Designing a minibinder against CheD

We started from a 72-residue minibinder that rested its first helix, a neighbouring strand and its C-terminal end against a probable chemoreceptor glutamine deamidase, CheD, from an unclassified Nitrospirota. Nothing here was measured: all structures and binding effects were computational predictions.

The target sequence: MSNSETLQEVYTGEVRSTRRATLVSNAIGSCIAVMMIDEFRQTGGIAHVMLPGSAERAQQDCPFRYAENAIEELIRQMKDLGSRQSDLVAVLAGGGNVLRRPDDTICSMNIGSVLAGLERRRVPVAASSLGGMQRRKVRLDLSTRRVFHTLGDGCEEVLWQAVL

The starting binder: NEELAEQVLKYLQAFFEFAAKNGINVELILSSESGKELKVDSNSDDFYDDLESFIKSGDLSDEELEKLAEVF

This is the structural model for those sequences.
């Protein structure tokens, strides 16, 4: 019987879900951390999305870098843990123009693609920390059903918490 | 370490490939503590191989590689 409070990191292009752990993504620039939480069950997950749209045939070695594929996989994992799709909400963080390049639109395309993908799947966005020019960290704590974010070098702050 | 370098390389290549495919201009200057430098541009025909050669050269420290990962 393992400790349910272990910390697991979700790296770029990964999708993880859990009933017990704390999930983190510690290096978020132009990527989007899509955090998905069940409103009724103690299940949640993170998709660390790097690129907008869908993986094409040539990109199927790392499909979860892409917003459409990652969101689909996260919902699939949440359902495998017993969630219903209609009970899911999302909390978003990322999409920062960390390179500070005016001609770099990938961060805004990521934001748009994730929002559209969630809308198509009827998963509402309960809170977000998107855009700007600073990197982020996120922490999803299933024991308290809270989402935290850190913007740049700032202090960790509550981004979202469940209403029980 | 070699796993971190490979991860960062894959992120950079995927990012620049996406930019090139979609007509998005991205420039990055990669510098090592040894003084080696690569200027890479999404409009270059050589960015894929240039990134691979530079990242796999072994000149970047783990700290430098971690900083690159923070862009994404």
């Amino acid at each position: 019987m393992s400790n349910s409070e272990t910390l697991q990191e979700v790296y770029t292009g990964e999708v993880r879900s859990t009933r017990r752990a704390t999930l983190v993504s510690n290096a978020i620039g132009s990527c989007i951390a899509v955090m998905m939480i069940d409103e009724f069950r103690q299940t949640g997950g993170i998709a660390h999305v790097m690129l907008p749209g869908s993986a094409e045939r040539a990109q199927q070695d790392c499909p979860f870098r892409y917003a459409e594929n990652a969101i689909e996989e996260l919902i699939r994992q949440m359902k495998d843990l017993g969630s219903r799709q209609s009970d899911l909400v999302a909390v978003l963080a990322g999409g920062g123009n960390v390179l500070r390049r005016p001609d770099d639109t990938i961060c805004s395309m990521n934001i748009g693609s994730v929002l559209a993908g969630l809308e198509r799947r009827r998963v509402p966005v309960a809170a977000s920390s998107l855009g700007g020019m600073q990197r982020r960290k996120v922490r999803l704590d299933l024991s308290t059903r809270r989402v935290f974010h850190t913007l740049g070098d700032g202090c960790e702050e509550v981004l979202w918490q469940a209403v029980l | 370490n070699e796993e971190l370098a490979e991860q960062v390389l894959k992120y950079l290549q995927a990012f620049f490939e996406f930019a090139a495919k979609n007509g998005i201009n991205v420039e990055l200057i990669l510098s090592s503590e040894s003084g080696k430098e690569l200027k890479v541009d999404s409009n270059s025909d050589d960015f894929y191989d240039d990134l691979e050669s530079f990242i796999k050269s072994g000149d970047l420290s783990d700290e430098e590689l971690e900083k690159l990962a923070e862009v994404f």

Along the binder's first helix, Y11, A14, F15 and F18 lay against a surface that included target T12, M50, L51, P52 and I106, while K21 paired with target E56. Binder L28 and V71 touched target L99, E70 paired with target R135, and the terminal backbone hydrogen-bonded to the target's G29–C31 loop. This design was our first lead.

1. We looked at F72R, and the prediction was greatly reduced binding. The binder's terminal phenylalanine had rested on target M50, its backbone bonded to G29, S30 and C31. The mutant had no reliable pose, so we could only infer that a charged side chain suited this nonpolar contact poorly.

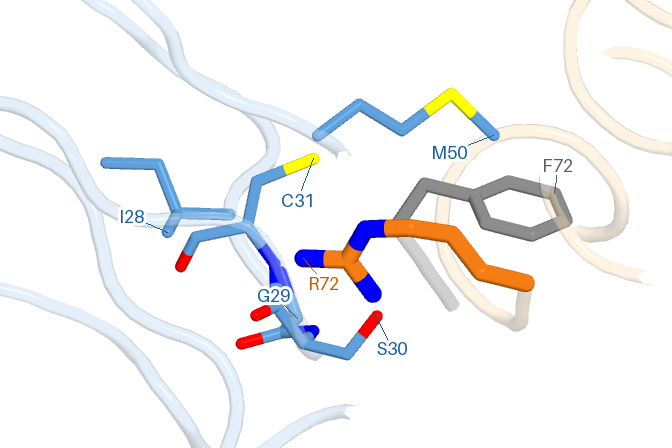
F72R laid onto the earlier design's pose near target G29, S30, C31 and M50, with the old side chain gray, the new one orange and target residues blue. In every panel, a dashed line is a polar contact in that particular model; the text counts only contacts that most of the models share.

2. As far as predicted binding went, F18I was strongly detrimental. The ring on the first helix had spanned target L51, P52, I106 and M109, and with isoleucine the binder could not be placed with confidence. Greasiness alone seemed insufficient; the patch probably needed a ring's reach and flat face.

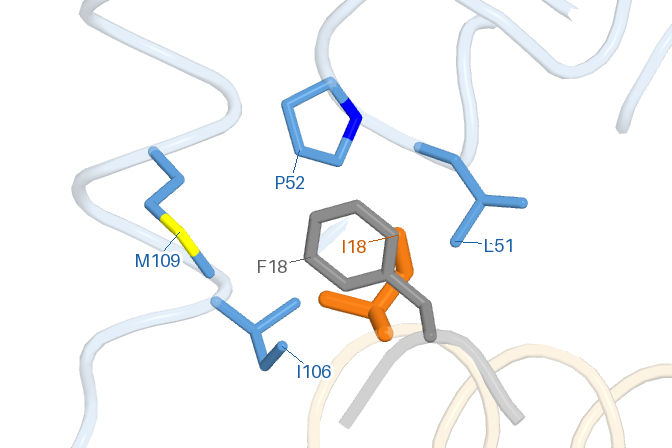
F18I with target L51, P52, I106 and M109.

3. The N25Y mutant gave about the same predicted affinity as the lead. This loop asparagine had only grazed target D103, and tyrosine merely brushed D103 and R101. The extra bulk apparently found little to hold, and we kept the starting design.

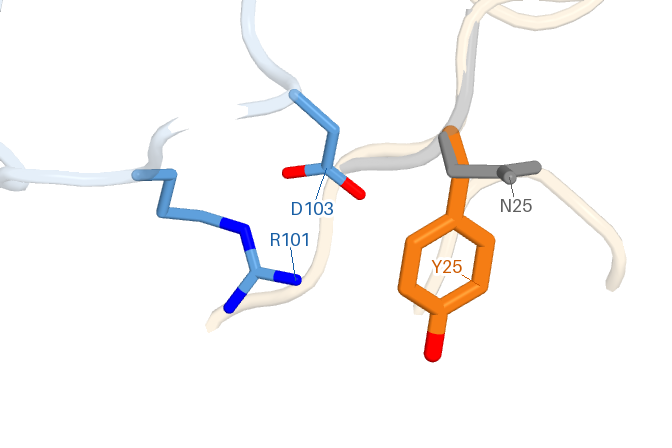
N25Y with target R101 and D103.

4. With V71I, predicted binding held steady. Isoleucine, near the end of the last helix, kept valine's backbone hydrogen bond to target S30 and its contact with L99, and also reached V98. That extra nonpolar contact brought no clear gain, so valine stayed.

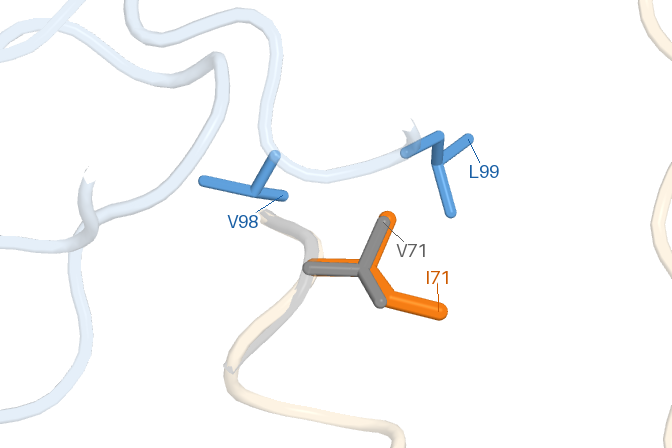
V71I with target V98 and L99.

5. When F72H was introduced, binding was predicted to weaken sharply. No dependable pose emerged to replace phenylalanine's hold on target M50 and the G29–C31 loop. Histidine is aromatic but polar, which suggested that this terminal position cared more about hydrophobicity than about having a ring.

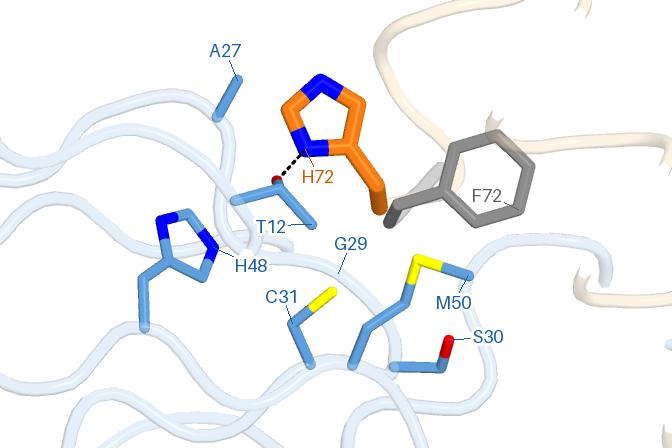
F72H with target residues including G29, S30, C31, H48 and M50.

6. When K21D was modelled, the complex was severely destabilized. The binder's lysine had formed a salt bridge with target E56, and the mutant's placement was too uncertain to read contacts from. Putting a negative charge near that glutamate plausibly turned attraction into repulsion.

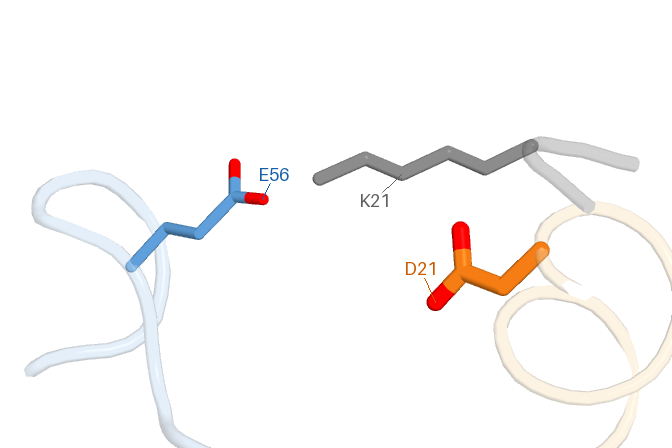
K21D laid onto the earlier design's pose beside target E56.

7. We looked at K10D, and the prediction was enhanced binding. Lysine on the first helix had sat at the fringe of target R65, positive near positive. Aspartate formed a salt bridge with it, although binder A14 lost its own contact with that arginine. Complementary charge was the likely benefit, and this mutant became the current lead.

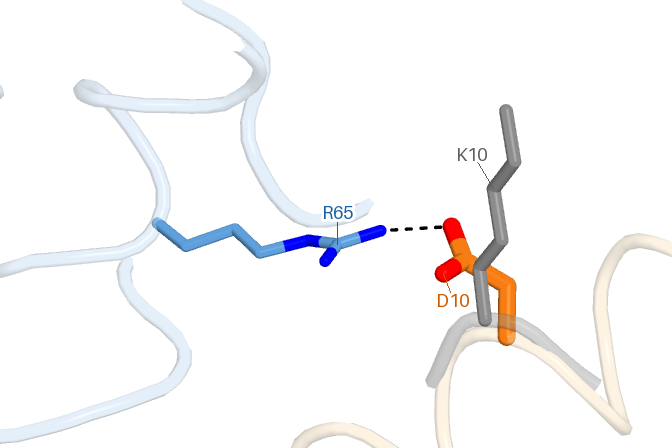
K10D with target R65.

8. For predicted binding, F15Y was beneficial. In the current lead, phenylalanine touched target I106; tyrosine kept that, lay against M50 and D104, and hydrogen-bonded to D104. Nearby, binder I24 gained contact with target I106, N25 a hydrogen bond to D103, and E27 a salt bridge with R101. The hydroxyl seemed to suit the polar rim of a nonpolar patch, and we carried it forward alongside D10.

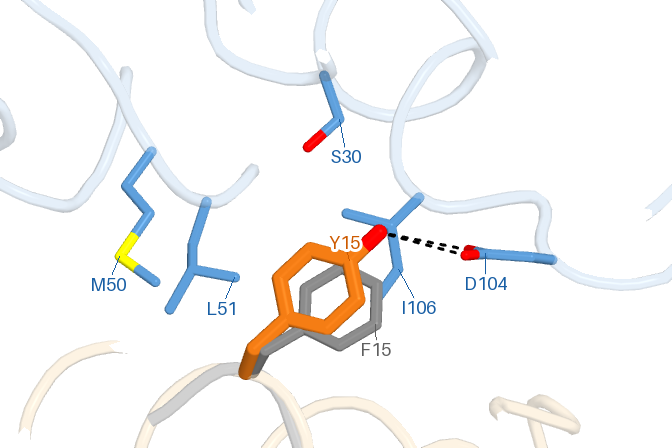
F15Y with target S30, M50, L51, D104 and I106.

9. The F18Y mutant came out level with the current lead in predicted affinity. Tyrosine covered the same target residues as phenylalanine: L51, P52, I106 and M109. This fitted the idea that the ring mattered here, with room for a hydroxyl. The lead was unchanged.

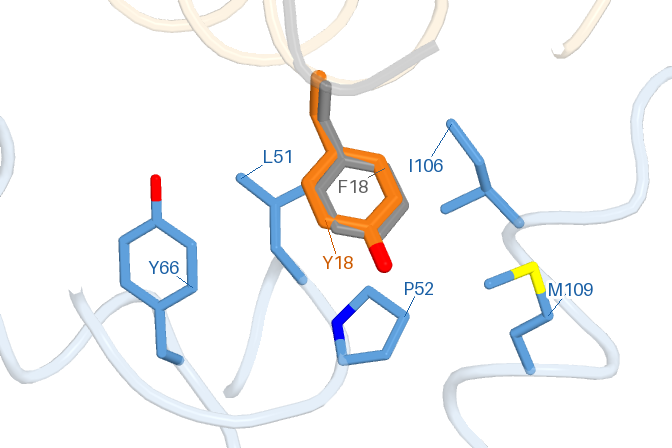
F18Y with target L51, P52, Y66, I106 and M109.

10. With A69R, predicted binding hardly moved. Alanine in the last helix had just skimmed target A27, whereas arginine lay against A27 and the target's Y11 and formed a salt bridge with its E9. The new contacts did not explain the flat result, and we left the substitution behind.

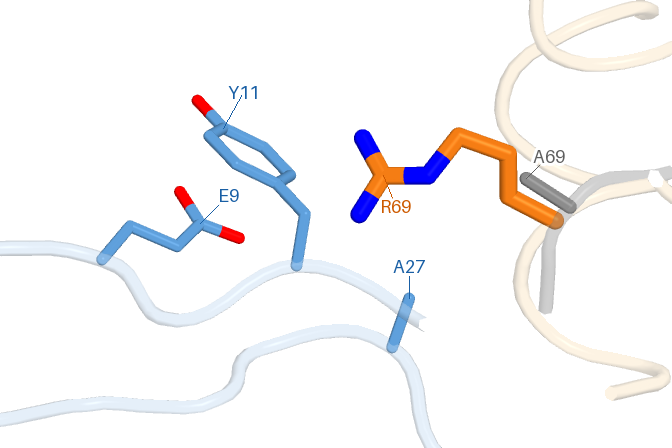
A69R with target E9, Y11 and A27.

11. When D10E was introduced, binding was expected to stay about the same. Glutamate kept the salt bridge with target R65, while binder N25 lost its hydrogen bond to target D103. The charge evidently mattered more than side-chain length, and aspartate remained.

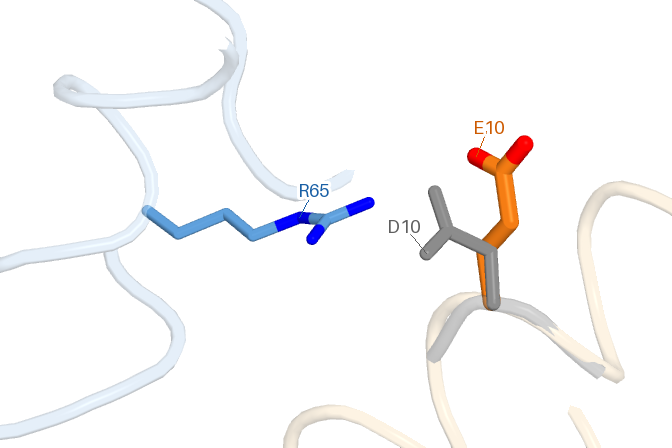
D10E with target R65.

12. When F72L was modelled, the complex was about as stable as before. Leucine touched target L99 instead of M50, and its backbone stayed bonded to S30 but let go of G29 and C31. Binder V71 gained a hydrogen bond to target R135, while Y15, L28 and E70 lost packing against target D104, L99 and R135, respectively. A nonpolar residue could apparently settle here in more than one way. We kept phenylalanine.

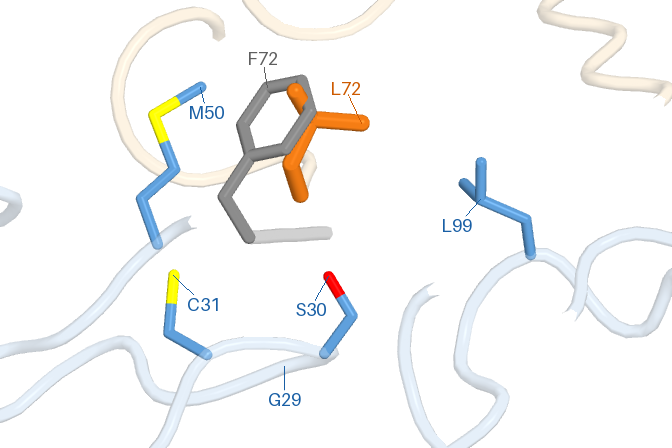
F72L with target G29, S30, C31, M50 and L99.

13. We looked at D10W, and the prediction was reduced binding. Tryptophan lay against target C62 and R65 but gave up the salt bridge. Added surface did not seem to make up for the missing negative charge, so D10 stayed.

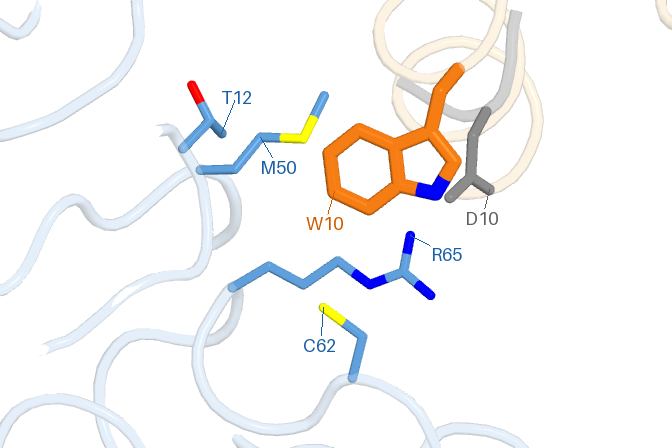
D10W with target T12, M50, C62 and R65.

14. For predicted binding, F18Y/K21R/A69L was beneficial. Binder Y18 kept the ring's old partners and added target Y66. R21 traded the E56 salt bridge for contact with target Q59 and a hydrogen bond to Y66, while L69, like alanine, only grazed target A27. The binder's Y11 also gained a hydrogen bond to the backbone of target T12. F18Y alone had been neutral, and we could not assign the gain to any one substitution. All three entered the current lead.

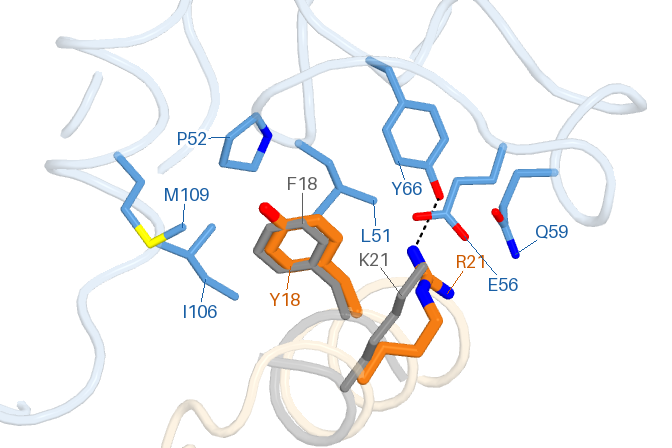
F18Y and K21R with target L51, P52, E56, Q59, Y66, I106 and M109.

15. The E17D mutant matched the current lead in predicted affinity. Glutamate on the first helix had no consistent partner, and aspartate only brushed target Q59. The position looked peripheral, and we did not adopt the change.

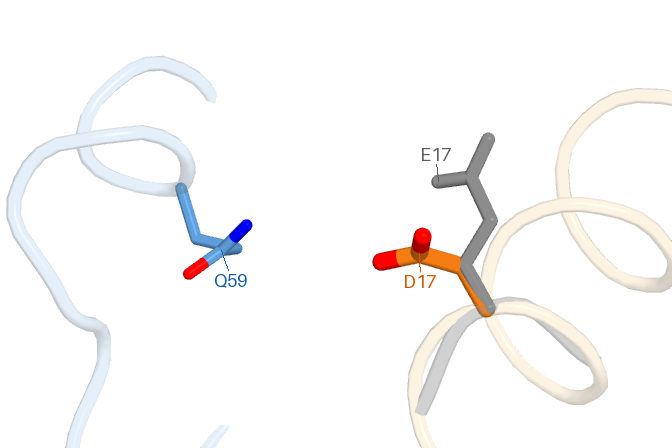
E17D with target Q59.

16. With Q7R/Y11N/S32A, predicted binding held steady. Binder R7 leaned on the target's Y11, which glutamine had only skimmed. N11 still touched target T12 and M50 but lost the backbone hydrogen bond, and position 32 stayed clear of the interface. Elsewhere, the salt bridge from binder D10 disappeared and R21 switched from target Q59 to E56, among other shifts. Gains and losses may have cancelled, and the lead stood.

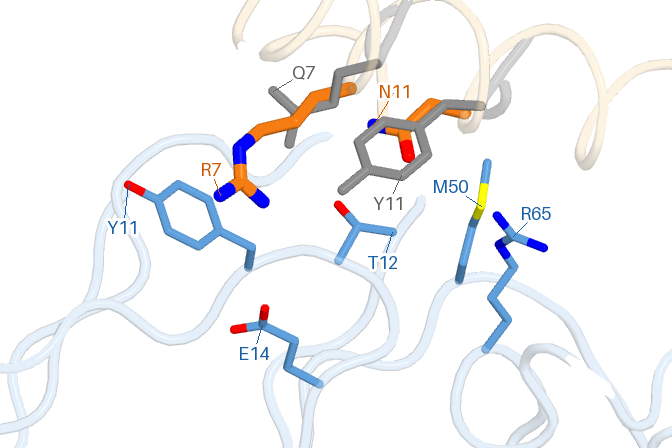
Y11N and Q7R with target Y11, T12, E14, M50 and R65.

17. When N25K was introduced, binding was expected to stay much the same. Asparagine had rested on target D103; lysine only skirted D103 and D104, and binder R21 lost contact with target Q59. Opposite charges nearby produced no salt bridge, perhaps because this loop was exposed to water. We kept N25.

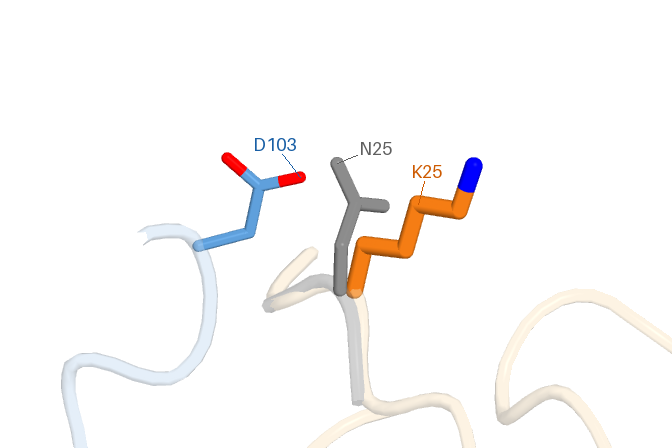
N25K with target D103.

18. When Y11N/Y15E/I29T was modelled, the stability of the complex was essentially unaffected. Binder N11 kept target M50 but lost T12. E15 exchanged tyrosine's contacts for a salt bridge with target R101, and T29 lost isoleucine's faint touch on that arginine. Binder D10 lost its salt bridge, and I24 and N25 their packing, while A14 regained target R65. The new charge pair may have compensated, but the contacts did not fully explain such tolerance. The lead was unchanged.

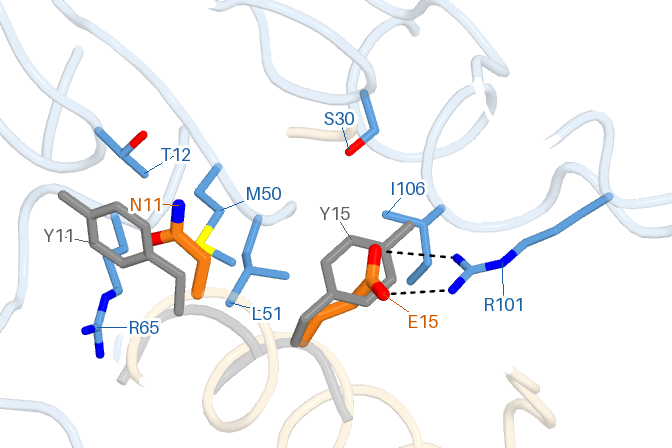
Y15E and Y11N with target residues including T12, M50, R65, R101 and I106.

19. We looked at A19L, and the prediction was greatly reduced binding. Alanine had lightly touched target I106, and leucine pressed against it. Binder R21 gained bonds to target E56 and Q59, but Y15 lost its packing on M50 and D104, and Y11 its hydrogen bond to T12. The larger side chain probably wedged the helix out of position, and we kept alanine.

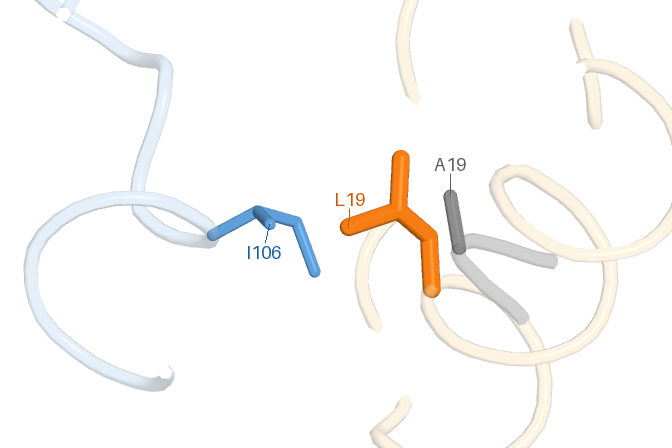
A19L with target I106.

The best design overall carried K10D/F15Y/F18Y/K21R/A69L. It was predicted to bind far better than the start, with a confidently modelled interface.

Its sequence: NEELAEQVLDYLQAYFEYAARNGINVELILSSESGKELKVDSNSDDFYDDLESFIKSGDLSDEELEKLLEVF

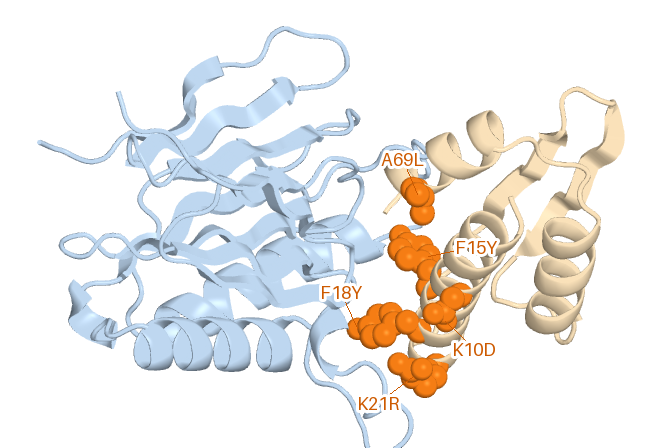
The whole final complex, with the target pale blue, the binder pale orange and the side chains that differ from the start as orange spheres.

So what did this target want? The predictions favored an aromatic ring at binder position 18, over target L51, P52, I106 and M109, and a nonpolar residue at 72, with the terminal backbone bonded to the loop around target S30. They favored an acid at 10, facing target R65, and tyrosine at 15, reaching target D104, although some combined mutants held level without these contacts. Position 21 suited lysine or arginine, and 19 suited small alanine. Binder L28 and V71 on target L99, and E70 on R135, rounded out the interface, while 17, 25 and 69 tolerated the changes tried.

The predictions argued against arginine or histidine at 72, isoleucine at 18, aspartate at 21, lysine or tryptophan at 10, and extra bulk at 19.